The target, an HTH arsR-type domain-containing protein, posed a problem of fit and polarity. Its site was largely helical and rich in nonpolar side chains, with charged groups and backbone carbonyls among them. A binder had to cover the greasy surface without leaving polar atoms buried and unpartnered.

Target sequence: MANQAVGGSHRAAPVHTDPEDVSVQTALSAVADPVRMTLIRELAGSADWTRSCGSFDVPVGKAALSHHFSVLRGAGLVEQRDEGPKRVNRLRREEFEARFPGLLDLVLRGDTAD

Starting sequence of the 86-residue minibinder: SQSALEDEIEEFLESLLERNNVRNPFLKALFRYLVRHFRRELRKRGGSPETVRRLMKEIEKTFQEIIREFRRGDDDDDDDRRRRRS

Co-folded model of the target and the binder:
């Protein structure tokens, strides 16, 4: 997992956006990417805080993956926290659903499921 | 007239989908969600033709960003895994 901390073993804490502060434009842009859809679906199938960033089956390198997670955090979809050397994730399902009713279901139900 | 303003937003979306040849069902669902969201906002706050015009500009801007992101995502892998494995 890419770490943004400079020169040391400590990395900067991930920055999150409260779903109440997220525009519908940002939310839609965040889910309109095949890699991010895969990340969301895998998180939805996992218990909170059990998936580290490196555990996802997606065809991208670490820099692109770090970018994808930053987009998901900025859209209020994913919360990250550091557990020792690992950064683990949860899908902010309840918060996001409250802000954008039905949107997450479109991603999870997947009329375009591939 | 509120209903007419809401219909104008719906017609605008359908025009965007047609002009941009959007066939992907998931993208269509996202854009329909966007329009439903703005229709709800219009109903809550009341609307004017000026408000509708402003919302249509926001819809078009968002539409183009989503299309760009979705198509970039399809092409965003490096050159090796999806194009030919070469």
């Amino acid at each position: 997992m890419a770490n943004q901390a400079v020169g040391g073993s400590h990395r900067a804490a991930p920055v999150h956006t409260d779903p109440e502060d997220v525009s519908v434009q940002t939310a839609l842009s965040a889910v309109a990417d095949p890699v991010r859809m895969t990340l969301i679906r895998e998180l939805a199938g996992s218990a909170d805080w059990t998936r580290s960033c490196g555990s996802f089956d997606v065809p991208v390198g670490k820099a692109a993956l770090s970018h994808h997670f930053s987009v998901l955090r900025g859209a209020g979809l994913v919360e990250q926290r550091d557990e020792g050397p690992k950064r683990v994730n949860r899908l902010r399902r309840e918060e996001f659903e409250a802000r954008f009713p039905g949107l997450l279901d479109l991603v999870l139900r997947g009329d375009t499921a591939d | 007239s509120q209903s007419a303003l809401e219909d104008e937003i719906e017609e605008f979306l359908e025009s965007l989908l047609e002009r941009n040849n959007v066939r992907n069902p998931f993208l269509k669902a996202l854009f329909r969600y966007l329009v439903r969201h703005f229709r709800r906002e219009l109903r809550k706050r009341g609307g004017s033709p000026e408000t509708v015009r402003r919302l249509m500009k926001e819809i078009e801007k968002t539409f183009q960003e989503i299309i760009r992101e979705f198509r970039r995502g399809d092409d965003d892998d490096d050159d090796d895994r999806r194009r030919r494995r070469s």

All structures and binding effects here were computed, and confirming them would take experiments. Each variant was compared with the parent sequence, meaning the best design up to that point. Replacements were always in the binder, whose second and third helices faced the target.

## Variant 1: Y33L

Tyr33, in helix 2, lay against target Val24, Phe100, Pro101, Leu103 and Leu106 and hydrogen-bonded to the backbone of Phe100 and Pro101. With leucine there, predicted binding was much weaker. Leu33 reached only target Gly102 and Leu103, probably because it lacked both the ring that spanned this patch and the hydroxyl that anchored it.

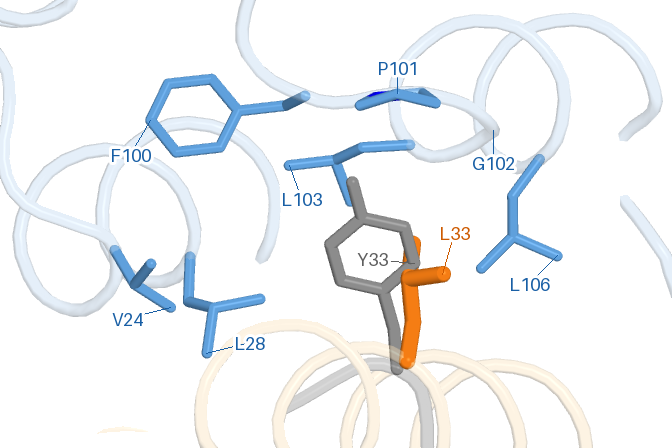
Y33L near target Phe100, Pro101 and Leu103, with the old side chain gray, the new one orange and target residues blue. Here and below, any dashes link polar atoms that lie close in one sampled model; a bond that most other predictions lack is treated as absent in the text.

## Variant 2: F26Y

Phe26, also in helix 2, contacted target Val31, Met37, Leu106 and Val107. Tyrosine was predicted to strengthen binding, and F26Y entered the parent sequence. Tyr26 hydrogen-bonded to the Val31 backbone and reached Gly110 while keeping the other neighbors. Burying a hydroxyl costs it its water partners, but here the backbone apparently repaid that cost.

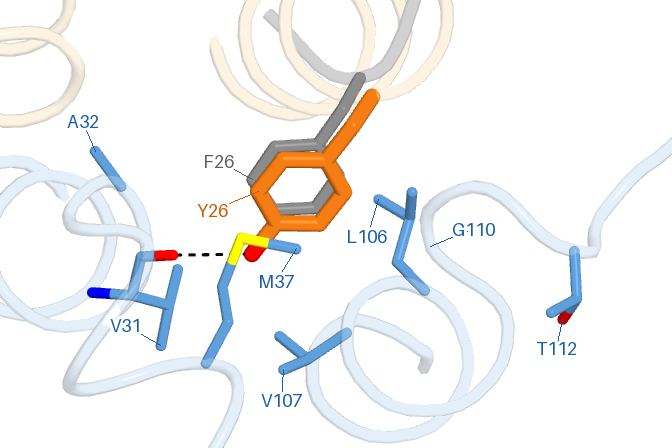
F26Y among target Val31, Met37, Val107 and Gly110.

## Variant 3: Y26F and E58R

Tyr26 held its new bond to target Val31, while Glu58, in helix 3, only grazed target Gln25. Predicted affinity decreased with this pair. Phe26 lost the hydrogen bond and the Gly110 contact, and Arg58 remained marginal. Given variant 2, the missing hydroxyl was the likely cause, although arginine may have contributed.

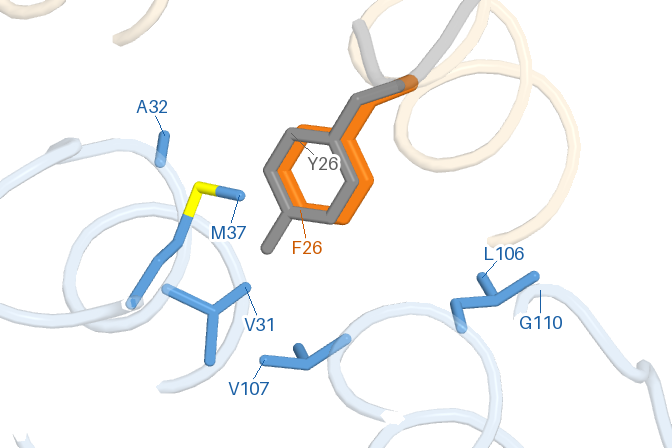
Y26F beside target Val31, Met37 and Gly110.

## Variant 4: Y26Q and L34E

These replacements removed the Tyr26 ring from beside target Met37 and Val107, and Leu34, in helix 2, from target Leu28. The variant was far less likely to bind, by the model. No reliable binding arrangement emerged, so new contacts could not be read. Losing the ring and bringing a charge near leucine could both have hurt.

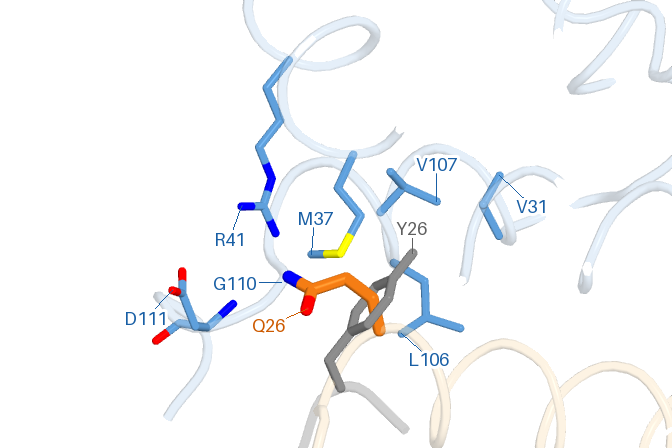
Y26Q, overlaid on the earlier design's pose, near target Val31, Met37 and Val107.

## Variant 5: F70M and R72K

In helix 3, Phe70 rested on target Pro34 and Arg72 brushed target Asp33. The two replacements were predicted to weaken binding. Met70 touched Ala32 and Pro34, Lys72 found no lasting partner, and binder Glu69 lost its salt bridge to target Arg36. That loss may explain the decline, but neither replacement could be singled out.

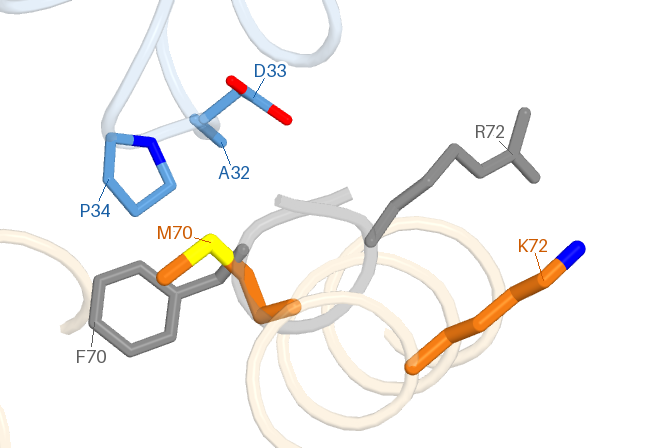
F70M and R72K near target Ala32, Asp33 and Pro34.

## Variant 6: L34Q and I66V

Leu34 and Ile66 met target Leu28 from helices 2 and 3, respectively. Predicted binding was stronger, and both replacements joined the parent sequence. Gln34 still touched Leu28, while Val66 contacted both Leu28 and Ala32. The smaller valine may have seated better, and glutamine may have suited a partly exposed position, but their contributions were not separated.

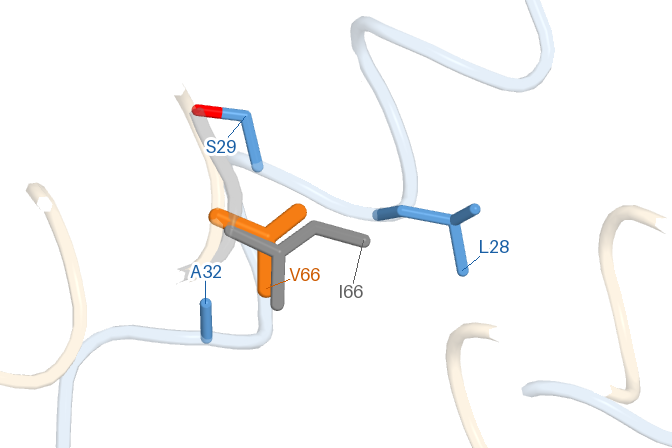
I66V beside target Leu28, Ser29 and Ala32.

## Variant 7: F70H

Phe70 now made only glancing contact with target Ala32 and Pro34. Histidine left predicted affinity essentially unchanged, so the parent sequence stayed. His70 hydrogen-bonded to the Ala32 backbone. At the edge of an interface, such a bond may merely replace one made with water.

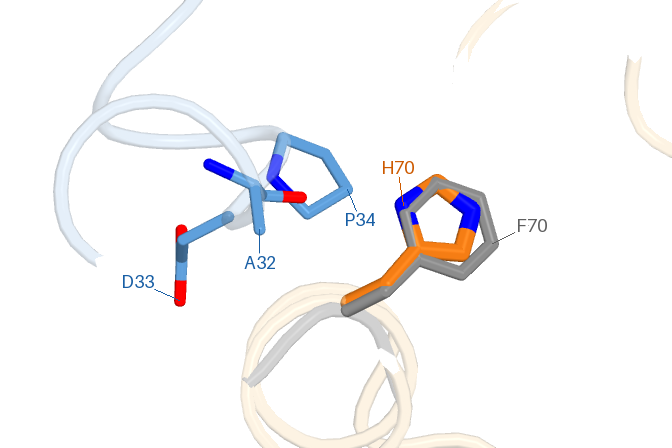
F70H near target Ala32, Asp33 and Pro34.

## Variant 8: Y26L

In this parent sequence, Tyr26 bonded to the target's Val31 backbone and touched Met37, Val107 and Gly110. Predicted affinity decreased sharply with leucine. Leu26 contacted Met37 and Leu106, and the binder shifted, separating its Val66 from target Leu28 and its Glu69 from target Arg36. Hydrophobicity alone seemed insufficient: the long, hydroxyl-tipped ring probably helped position the whole binder.

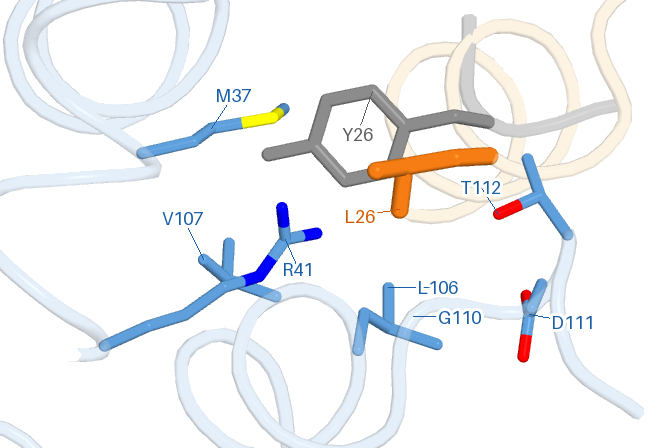
Y26L among target Met37, Leu106, Val107 and Gly110.

## Variant 9: A29S and H37F

Along helix 2, Ala29 touched target Leu106 and His37 touched target Val24. By the model, this variant was less likely to bind. Ser29 kept its neighbor and Phe37 added target Phe100, so the contacts did not explain the result. A serine hydroxyl beside leucine was one possible cost.

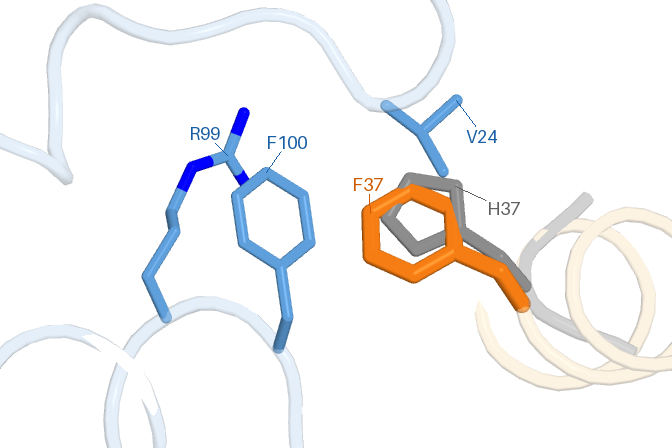
H37F near target Val24, Arg99 and Phe100.

## Variant 10: P25R and A29S

Pro25, in helix 2, skimmed target Thr112 and Ala113, and Ala29 sat against target Leu106. Predicted binding was weaker. Arg25 only brushed target Asp111 and Asp114, and Ser29 stayed on Leu106. Elsewhere, binder Tyr33 and Phe38 left target Val24, and binder Glu58 lost a hydrogen bond to target Gln25. Suspicion again fell on serine, though it was never tested alone.

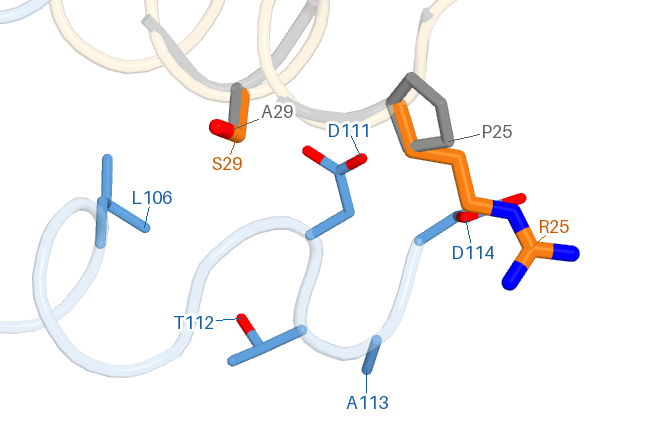
P25R and A29S near target Leu106, Asp111 and Asp114.

## Variant 11: G73A

Gly73, in helix 3, lay just within reach of target Asp33 and Pro34. Adding a methyl group decreased predicted affinity. Ala73 made firmer contact with Pro34, which offered no clear explanation. Glycine's small size or backbone freedom may have been useful here.

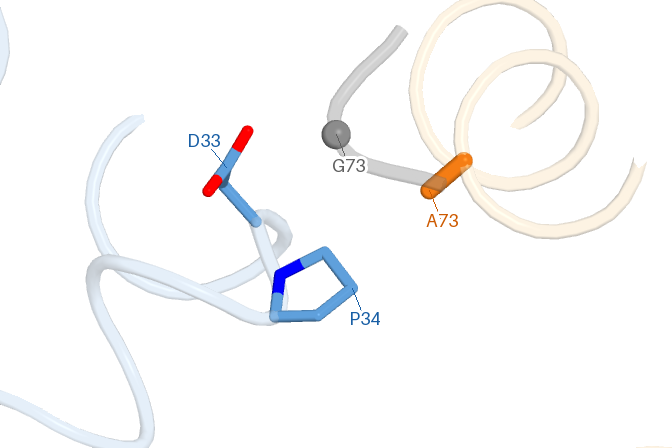
G73A beside target Asp33 and Pro34.

## Variant 12: Y33F and Q34H

Tyr33 spanned its nonpolar patch and bonded to the backbone of target Phe100 and Pro101, while Gln34 touched target Leu28. Together, the replacements were predicted to weaken binding. Phe33 retained only Phe100 and Leu103, without hydrogen bonds, and His34 contacted Val24 and Leu28. The pattern suggested that the hydroxyl mattered beyond the ring, although histidine's share was unknown.

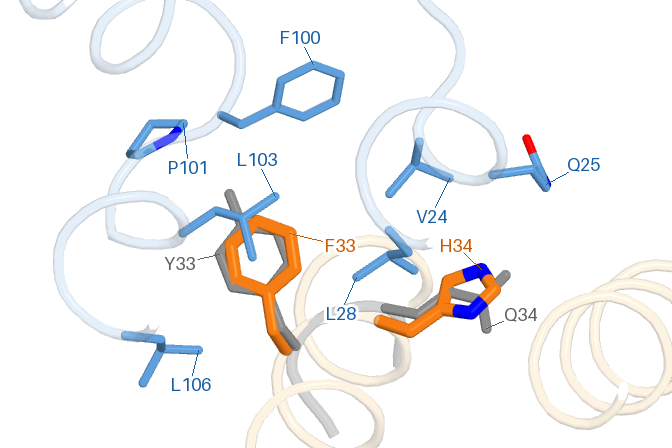
Y33F and Q34H among target Val24, Leu28, Phe100 and Pro101.

## Variant 13: E69D

Glu69, in helix 3, touched target Ala32 and formed a salt bridge with Arg36, despite the like charge of nearby Asp33. Aspartate made the design less likely to bind, by the model. Asp69 had no persistent target contact, and binder Val66 left target Leu28. The charge was the same, but a chain one methylene shorter apparently could not reach the arginine.

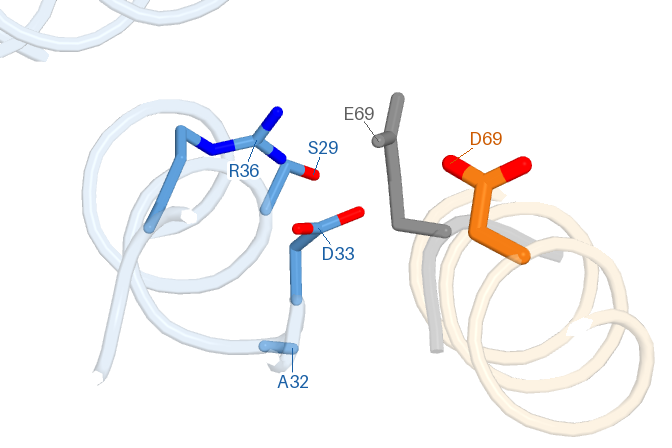
E69D near target Ala32, Asp33 and Arg36.

## Variant 14: A29E and Y33M

Ala29 and Tyr33 both touched target Leu106, with the tyrosine also bonded to the Phe100 and Pro101 backbone. Predicted binding became much weaker. Glu29 put a charged side chain against Leu106, while Met33 reached only Gly102 and Leu103. The resemblance to variant 1 implicated the lost tyrosine, and glutamate may have added a penalty.

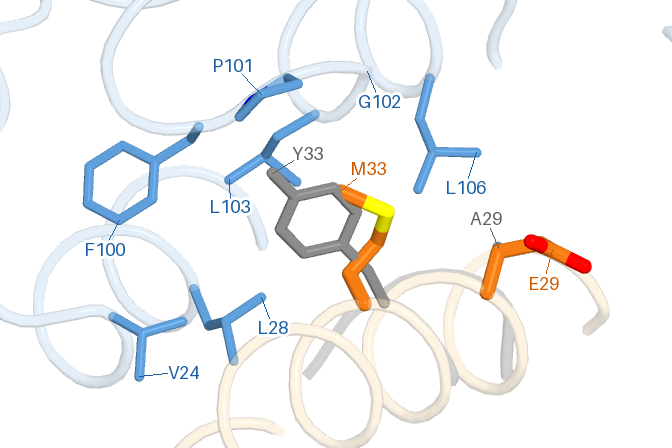
Y33M and A29E near target Phe100, Gly102, Leu103 and Leu106.

## Variant 15: F70L and D74M

Phe70 lightly touched target Ala32 and Pro34, and Asp74, further along helix 3, grazed Pro34. Predicted affinity decreased. Leu70 remained peripheral and Met74 found no stable contact, while binder Val66 and Glu69 lost target Leu28 and Arg36, respectively. As in variant 5, exchanging the ring at position 70 for a nonaromatic chain coincided with a broken salt bridge, but a second replacement again clouded the cause.

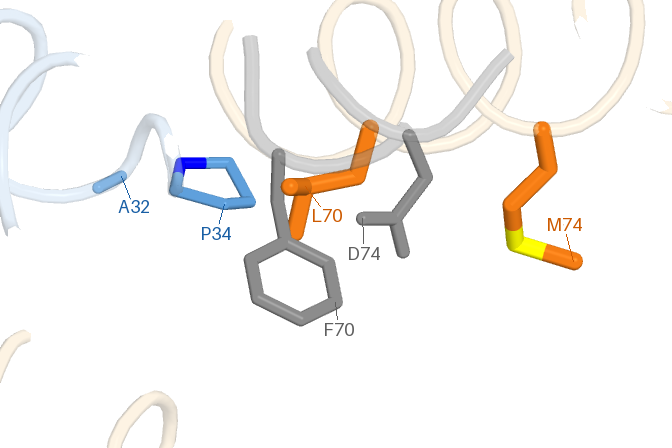
F70L and D74M beside target Ala32 and Pro34.

## Variant 16: E69W

Glu69 leaned on target Ala32 and paired with Arg36. Tryptophan was predicted to weaken binding. Trp69 hardly met Ala32, and binder Thr62 and Val66 lost target Gln25 and Leu28, respectively. Together with aspartate, this suggested that the position needed both negative charge and reach.

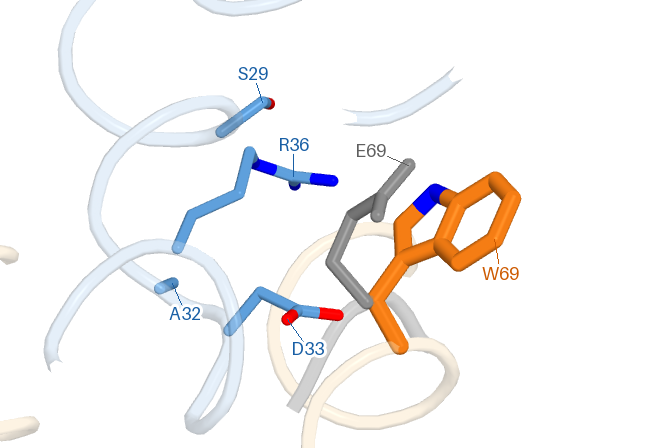
E69W near target Ala32, Asp33 and Arg36.

## Variant 17: V66A and R84L

Val66 sat against target Leu28 and Ala32, whereas Arg84, near the binder's end, had no regular target partner. This variant was much less likely to bind, by the model. Ala66 only brushed Ala32, Leu84 stayed unengaged, and the salt bridge from binder Glu69 disappeared despite some new contacts elsewhere. Alanine was probably too small to seat helix 3, though an indirect effect of R84L remained possible.

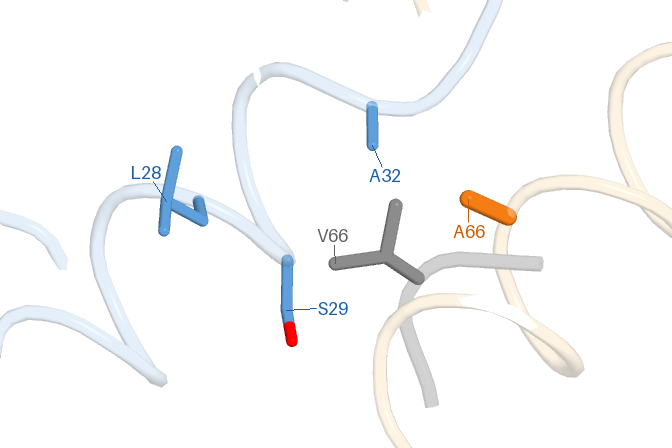
V66A beside target Leu28, Ser29 and Ala32.

## What the target favored

The best design was variant 6, carrying F26Y, L34Q and I66V. Its modelled interface was confident, and its predicted binding was much stronger than that of the starting design.

Final sequence: SQSALEDEIEEFLESLLERNNVRNPYLKALFRYQVRHFRRELRKRGGSPETVRRLMKEIEKTFQEVIREFRRGDDDDDDDRRRRRS

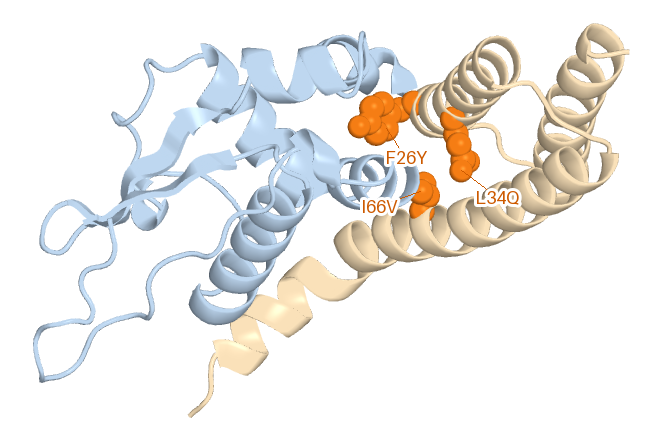
The final complex, with the target pale blue, the binder pale orange and side chains that differ from the start as orange spheres.

The predictions favored tyrosines at binder positions 26 and 33, each combining a ring against nonpolar surface with hydrogen bonding to target backbone, at Val31 and at Phe100 and Pro101, respectively. Between them, binder Ala29 met target Leu106, and binder Leu30, never varied, covered target Leu28, Val31 and Ala32.

On helix 3, the model preferred a compact, branched side chain at position 66 against target Leu28 and Ala32, and glutamate at 69 to reach target Arg36. Elsewhere in the binder, position 34 accepted neutral glutamine, 70 accepted phenylalanine or histidine, and 73 did better as glycine than alanine.

The predictions argued most clearly against giving up either tyrosine or the long acidic chain at 69. Paired replacements also cautioned against polar groups at 29 and against shrinking 66 to alanine. Extra contacts at the rim did not by themselves improve predicted binding.